Antibody design against an Edwardsiella piscicida phage tail protein

Our target is a phage tail protein from Edwardsiella piscicida, or possibly one domain of it. The site is largely helical: one stretch runs from Ala31 to Ser52, with a short loop at Glu44 to Gly46, and another from Gln88 toward the C-terminus. Every structure and binding effect here is a prediction, obtained by evaluating computer-built interfaces rather than by measurement.

The target sequence is: MLYKELLLKPNSSPITIDAFGQKVTIRRLTAMELMEYNNSIDAEKGNAQALSELGVNLFLSALVHRDGSKPSPKELPTAAQVLSCQAQADILQAVTDVQRHSYGTLEEAKKN

The starting antibody Fv is: VH: QVQLVQSGGEVKKPGASVKVSCKASGYTFLFHSISWVRQAPGQGLEWMGWINPFSGKTNYEQKFQGRVTMTTDTSTGTAYMELRSLTSDDTAVYYCARRGIPRLLPDGYFALDVWGQGTTVTVSS VL: DIQLTQSPDSLAVSLGERATINCKSSQSLYNSFFGKNFLAWYQQKPGQPPKLLIYWASTRASGVPDRFSGSGSGTDFTLTISSLQAEDVAVYYCQQRYDGRYTFGGGTKVDIK

Computed backbone of the complex, before any changes:
């Protein structure tokens, strides 16, 4: 089996976290997804709602079923629905948990 | 170790252009936007713009719009700032600096955590 | 456009005494999603590039001594050096990035009295 096949197989590394009082499963985001998010944050001009929606969408994009399969769009709320229902501190924590899982440790994330 | 190393100082005549390089090392270049900040002699810090090396997107301060071009070479991890139509008012030290910590997002820093050593550009007739 | 006004322009403080530097923003720098103020403080010693001291108004950057502290919220911010040391002679700048642009204050020069 070629390295091209072996090294491109996604390692989603699903874990269970507590988000919004519920047990949810998140995958590890790819380096590309993290770069796209950072680029969108850089481009945003201080609109707190737009920044909030970017963060919530990052979290929602990381959600998987326990077997690692991706939910359909129908299975997920919109960012606006999450923002209308959930406290900002809890949203920030959920987004942070996705980032921490995706970068690994805090120390590794700081080096990137 | 994370560092930004800039090209050497330059002396230019009015009307010329200058292109300053900023070589990054010790971190993942694509994760961090690069800002360019200048400082005229005896003056404060003046932000010129930023470039995101992942997308190539730039945001230039209005004062420099049309005179500045910021680019990157991701294969070498190098950022460039070119300033055209120089006048004596452009005499300054030019710094590159990366947007940094924390990466644990949502990133609320929007601070410049690592700075290059500076490049002196002197514009004189 | 967001403007930052620092005061005083210069300050002379005896060794071991407290130095206080103020930064006022023309509009609030508080972002309600992050729960943070988008204000940073930098130290620039003669002949050197600026060095990040404080971000999010009150969080010390790695390696910054405990004598440096930031406070304030919204439009009014303060950098405090609790016990001035000789190596703290520098110009100090505040900086915002709330509106997609980096804006620096005019700087405050701190000297030994």

HC and LC mark the antibody's heavy and light chains, each numbered sequentially. At the start, HC Phe31 and HC Phe54 lie against target Met35 and its neighbours, HC Asn52 and HC Arg99 bond to target Asp42, and LC Phe33 rests on target Leu51, Ser52 and Ile91. Each trial modifies the current lead, initially this design, and is compared with it.

Trial 1, LC N31I, is predicted to be harmless but no improvement. The asparagine in CDR-L1 grazes target Gly46, Ala48 and Leu51, while isoleucine settles against Gly46, and HC Arg103 picks up target Leu106. This spot seems to tolerate a hydrophobic side chain without rewarding it. The lead stays.

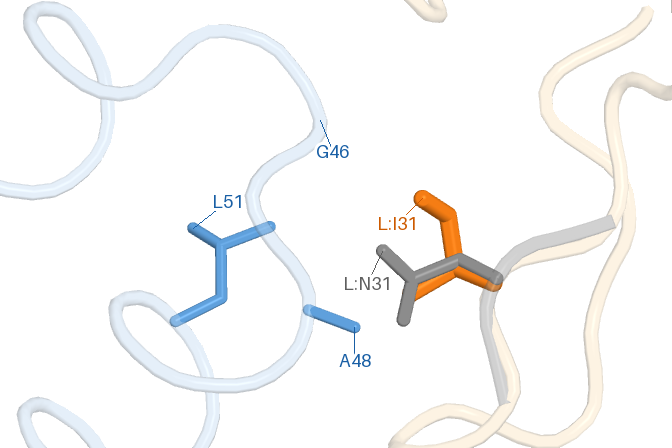
LC N31I near target Gly46, Ala48 and Leu51, with the old side chain gray, the new one orange and target residues blue. Only one of the repeated predictions is pictured each time, with dashes for its possible hydrogen bonds; the description keeps to bonds found in a majority of the models.

Trial 2 combines HC F31N, LC F33I and LC D99E, and is predicted to be very harmful. No reliable binding arrangement emerges. In the lead, HC Phe31 covers target Met35, Tyr103 and Asn112, LC Phe33 fills its hydrophobic patch, and LC Asp99 only skims target Lys45. Losing two aromatic rings is a plausible cause, although no substitution is tested alone.

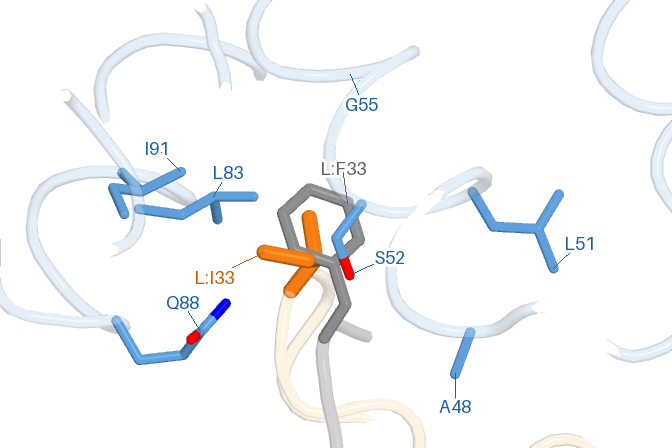
LC F33I among target residues including Leu51, Ser52 and Ile91.

For trial 3, HC R98Y, HC P106F and LC G100Q, the prediction is harmful. The original residues make only glancing contact, with target Asn112, Gln99, and Glu44 and Lys45 respectively. The variant cannot be placed with confidence, so contacts offer no explanation, though replacing proline and glycine might disturb the CDR3 loops.

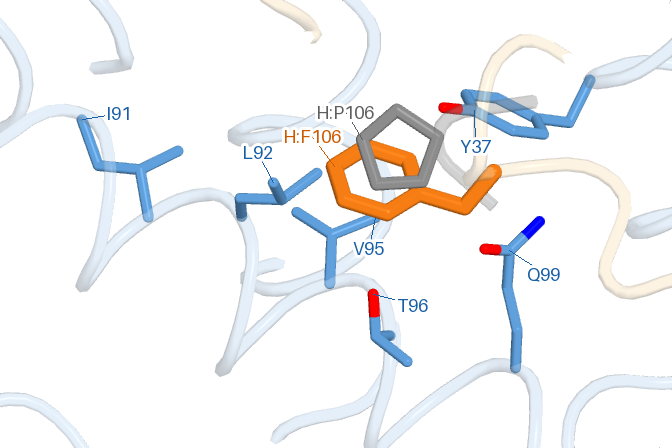
HC P106F with target residues including Leu92, Thr96 and Gln99.

Trial 4 brings HC R103K, L104R and F110S, together predicted to be harmful. HC Arg103 and Leu104 sit lightly by target Gln99, and HC Phe110 has no lasting target contact. Again the complex is uncertain. The new arginine may be unwelcome near target Arg100, or the phenylalanine may have supported CDR-H3.

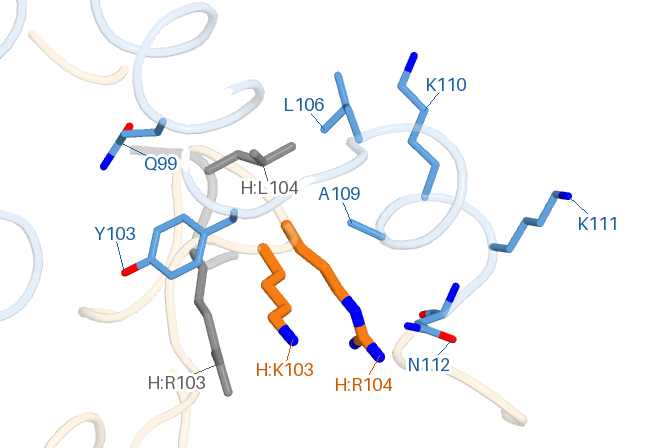
HC R103K and L104R near target Gln99, Tyr103 and Lys110.

In trial 5, HC N52L, HC R103E and LC Y98H are predicted to do harm. HC Asn52 lies against target Asn39 and hydrogen-bonds to Asp42, which a leucine side chain cannot do. The other two positions are only loosely engaged. That bond is a reasonable suspect, but we have three changes and no dependable structure. We are still on the starting design.

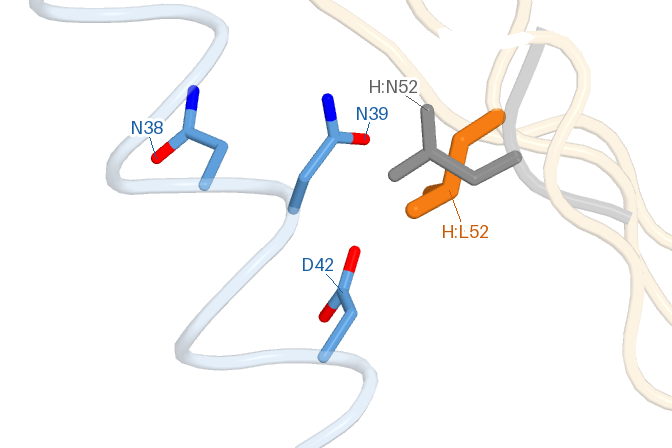
HC N52L beside target Asn38, Asn39 and Asp42.

Trial 6, with HC R103I, HC L105A and LC N31H, comes out as harmless in the prediction. Isoleucine makes firmer contact than arginine, meeting target Gln99, Tyr103 and Ala109, and histidine nestles against target Ala48 and Leu51. Alanine keeps just a faint touch on target Thr96, and HC Lys57 leaves target Ala43. The new packing brings no net gain, so nothing is kept.

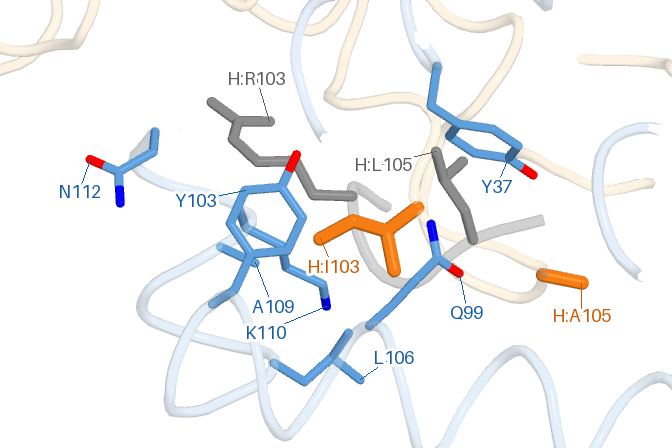
HC R103I and L105A with target residues including Gln99, Tyr103 and Ala109.

Trial 7 makes HC T28A, HC L105I and LC Y98F, with essentially no predicted effect. Alanine gives up the threonine's hydrogen bond to target Asn112. Isoleucine lies more snugly than leucine, against target Leu92 and Thr96, and HC Phe31 adds target Leu34. LC position 98 remains marginal. Gains and losses may cancel, and the lead is unchanged.

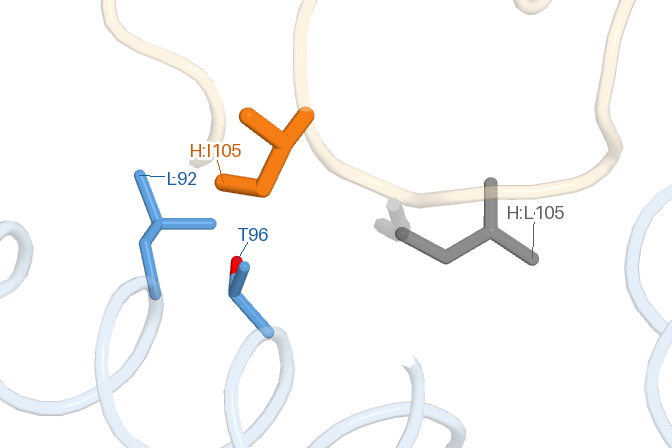
HC L105I by target Leu92 and Thr96, with the old binder overlaid on the new pose.

Trial 8, HC P106A alone, is predicted to be harmless. Proline's light contact with target Gln99 disappears, and LC Phe33 gains target Ala48. This design appears indifferent to the proline ring, and the substitution is not adopted.

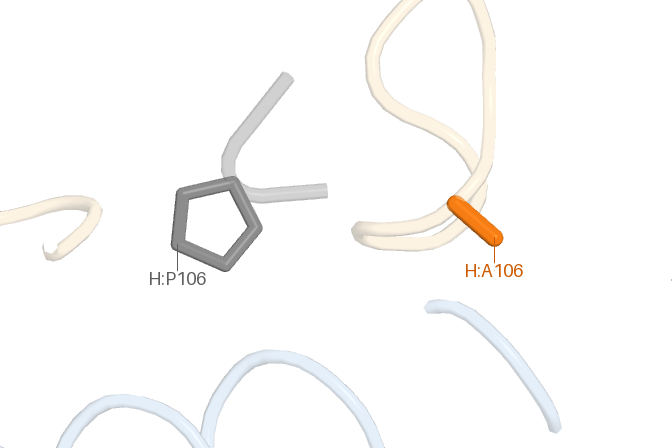
HC P106A, with the old binder overlaid on the new pose and no target residue near enough to draw.

Trial 9 introduces HC T28F, I101L and L105E, which are predicted to be helpful. Leu101 reaches target Tyr103, where isoleucine had no stable contact, and HC Phe31 adds target Ala31. Neither Phe28 nor Glu105 engages the target steadily, and both the Thr28 hydrogen bond and HC Lys57's contact with target Ala43 go. Leucine against an aromatic ring is an appealing explanation, but the credit belongs to the set. This becomes the current lead.

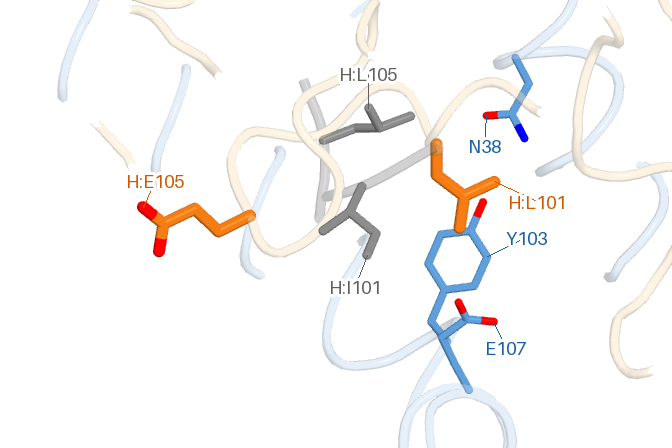
HC L105E and I101L with target Asn38, Tyr103 and Glu107, the old binder overlaid on the new pose.

With HC K57R, L101T and R103S, trial 10 is predicted to be harmful. Arg57 reaches target Ala43, but the smaller, polar threonine and serine both lose touch with target Tyr103. The antibody shifts, breaking hydrogen bonds from the HC Pro102 backbone to target Gln99 and from LC Arg97 to the backbone of target Asp42. Perhaps CDR-H3 needs more bulk here to stay seated.

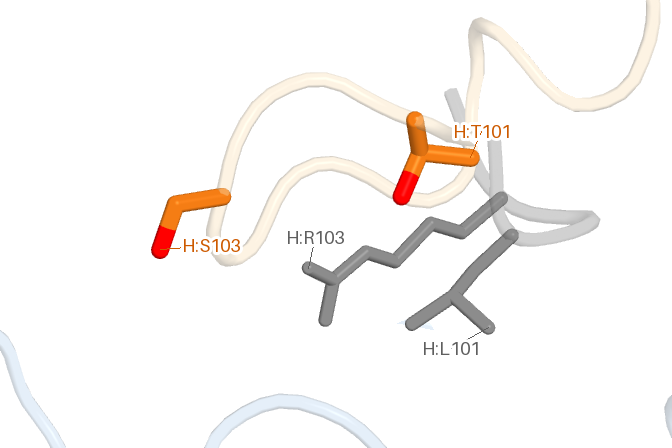
HC R103S and L101T, with the old binder overlaid on the new pose and no target residue within drawing range.

Trial 11 joins HC F28Y, HC F54S and LC D99E, and the predicted harm is large. No trustworthy complex results. HC Phe54 had covered target Met32, Met35, Glu36 and Asn39, a surface too broad for serine, while the other two positions had little or no contact. The lost ring is the likeliest cause, though LC D99E also featured in trial 2.

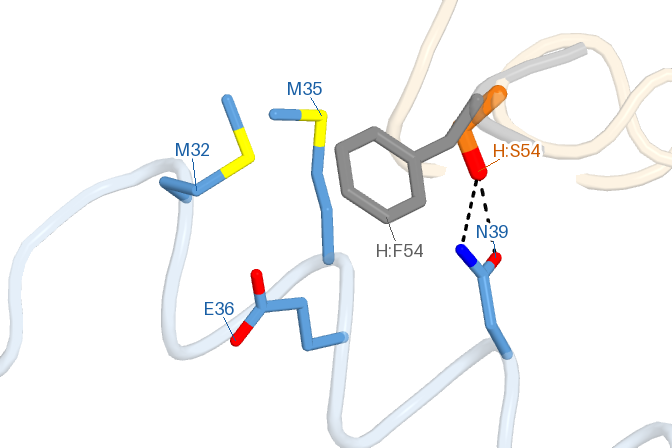
HC F54S facing target Met32, Met35, Glu36 and Asn39.

Trial 12, HC S55L, is predicted to be harmful. The CDR-H2 serine hydrogen-bonds to target Asn39, whereas leucine merely brushes it. Because this substitution stands alone, we can infer more safely that a small polar group suits the position.

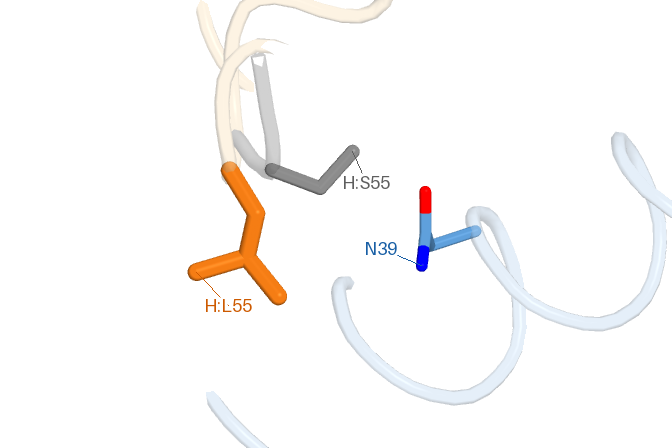
HC S55L next to target Asn39.

LC D99L, in trial 13, is also predicted to be harmful. Leucine sits closer to target Lys45 than aspartate does, HC Leu104 gains target Val95 and Thr96, and HC Glu105 forms a salt bridge with target Arg100. These gains do not explain the result, though removing a negative charge near the lysine might. The trial 9 design remains the lead.

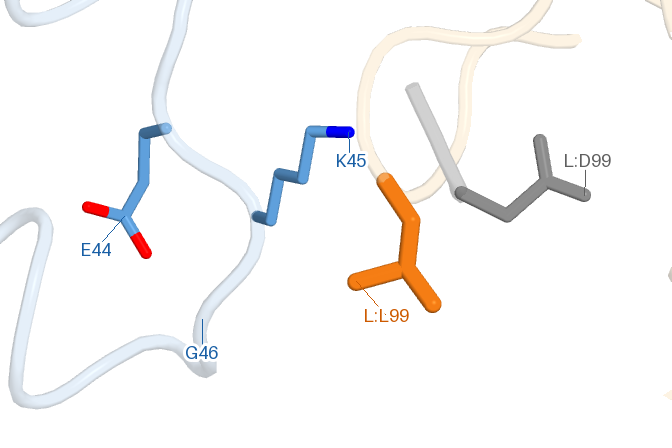
LC D99L near target Glu44, Lys45 and Gly46.

Trial 14 applies HC P106A to the current lead and is predicted to be very helpful. Neither proline nor alanine holds a target contact, but the neighbours change. HC Arg103 settles against target Gln99, and HC Glu105 meets target Thr96 and pairs with Arg100, while HC Tyr109 releases target Ile41. Removing proline may free the loop to position Glu105, which was absent in trial 8. Trial 13 also had that salt bridge, so it is no guarantee. The substitution is kept.

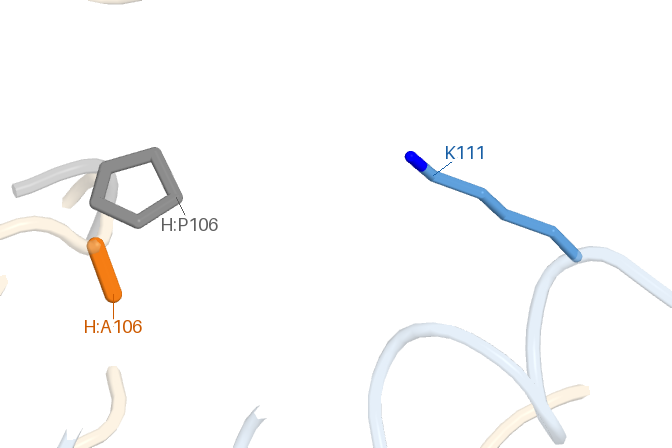
HC P106A with target Lys111.

The best design therefore carries HC T28F, I101L, L105E and P106A, with the LC unchanged. It is predicted to bind far better than the start, through a confidently modelled interface.

Its sequence is: VH: QVQLVQSGGEVKKPGASVKVSCKASGYFFLFHSISWVRQAPGQGLEWMGWINPFSGKTNYEQKFQGRVTMTTDTSTGTAYMELRSLTSDDTAVYYCARRGLPRLEADGYFALDVWGQGTTVTVSS VL: DIQLTQSPDSLAVSLGERATINCKSSQSLYNSFFGKNFLAWYQQKPGQPPKLLIYWASTRASGVPDRFSGSGSGTDFTLTISSLQAEDVAVYYCQQRYDGRYTFGGGTKVDIK

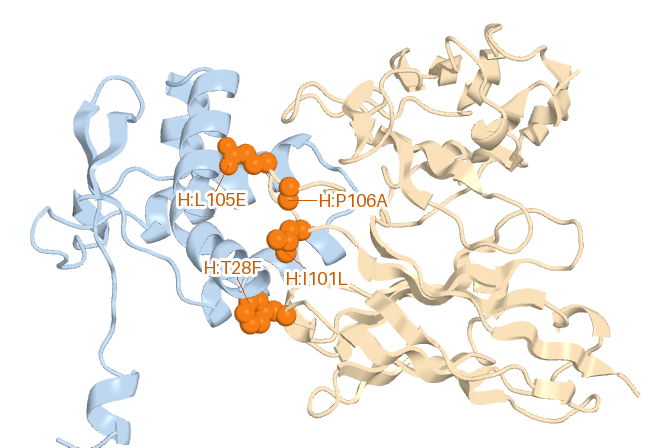
The whole final complex, with the target pale blue, the binder pale orange and the changed side chains as orange spheres.

What does this target want? The predictions favor aromatic rings at HC 31 and 54, over target Met35 and its neighbours, and at LC 33, against target Leu51, Ile91 and Leu92, although these rings were only replaced alongside other changes. They favor polar partners for target Asn39 and Asp42, supplied by HC Ser33, Asn52, Ser55 and Arg99. In CDR-H3, they favor leucine at 101 against target Tyr103, with glutamate at 105 facing target Arg100 and alanine at 106. They argue against shrinking the aromatic anchors, shrinking HC 101 and 103 together, or putting leucine at HC 55 or LC 99. Extra contacts alone are a poor guide, and a substitution that looks neutral in one background can matter greatly in another.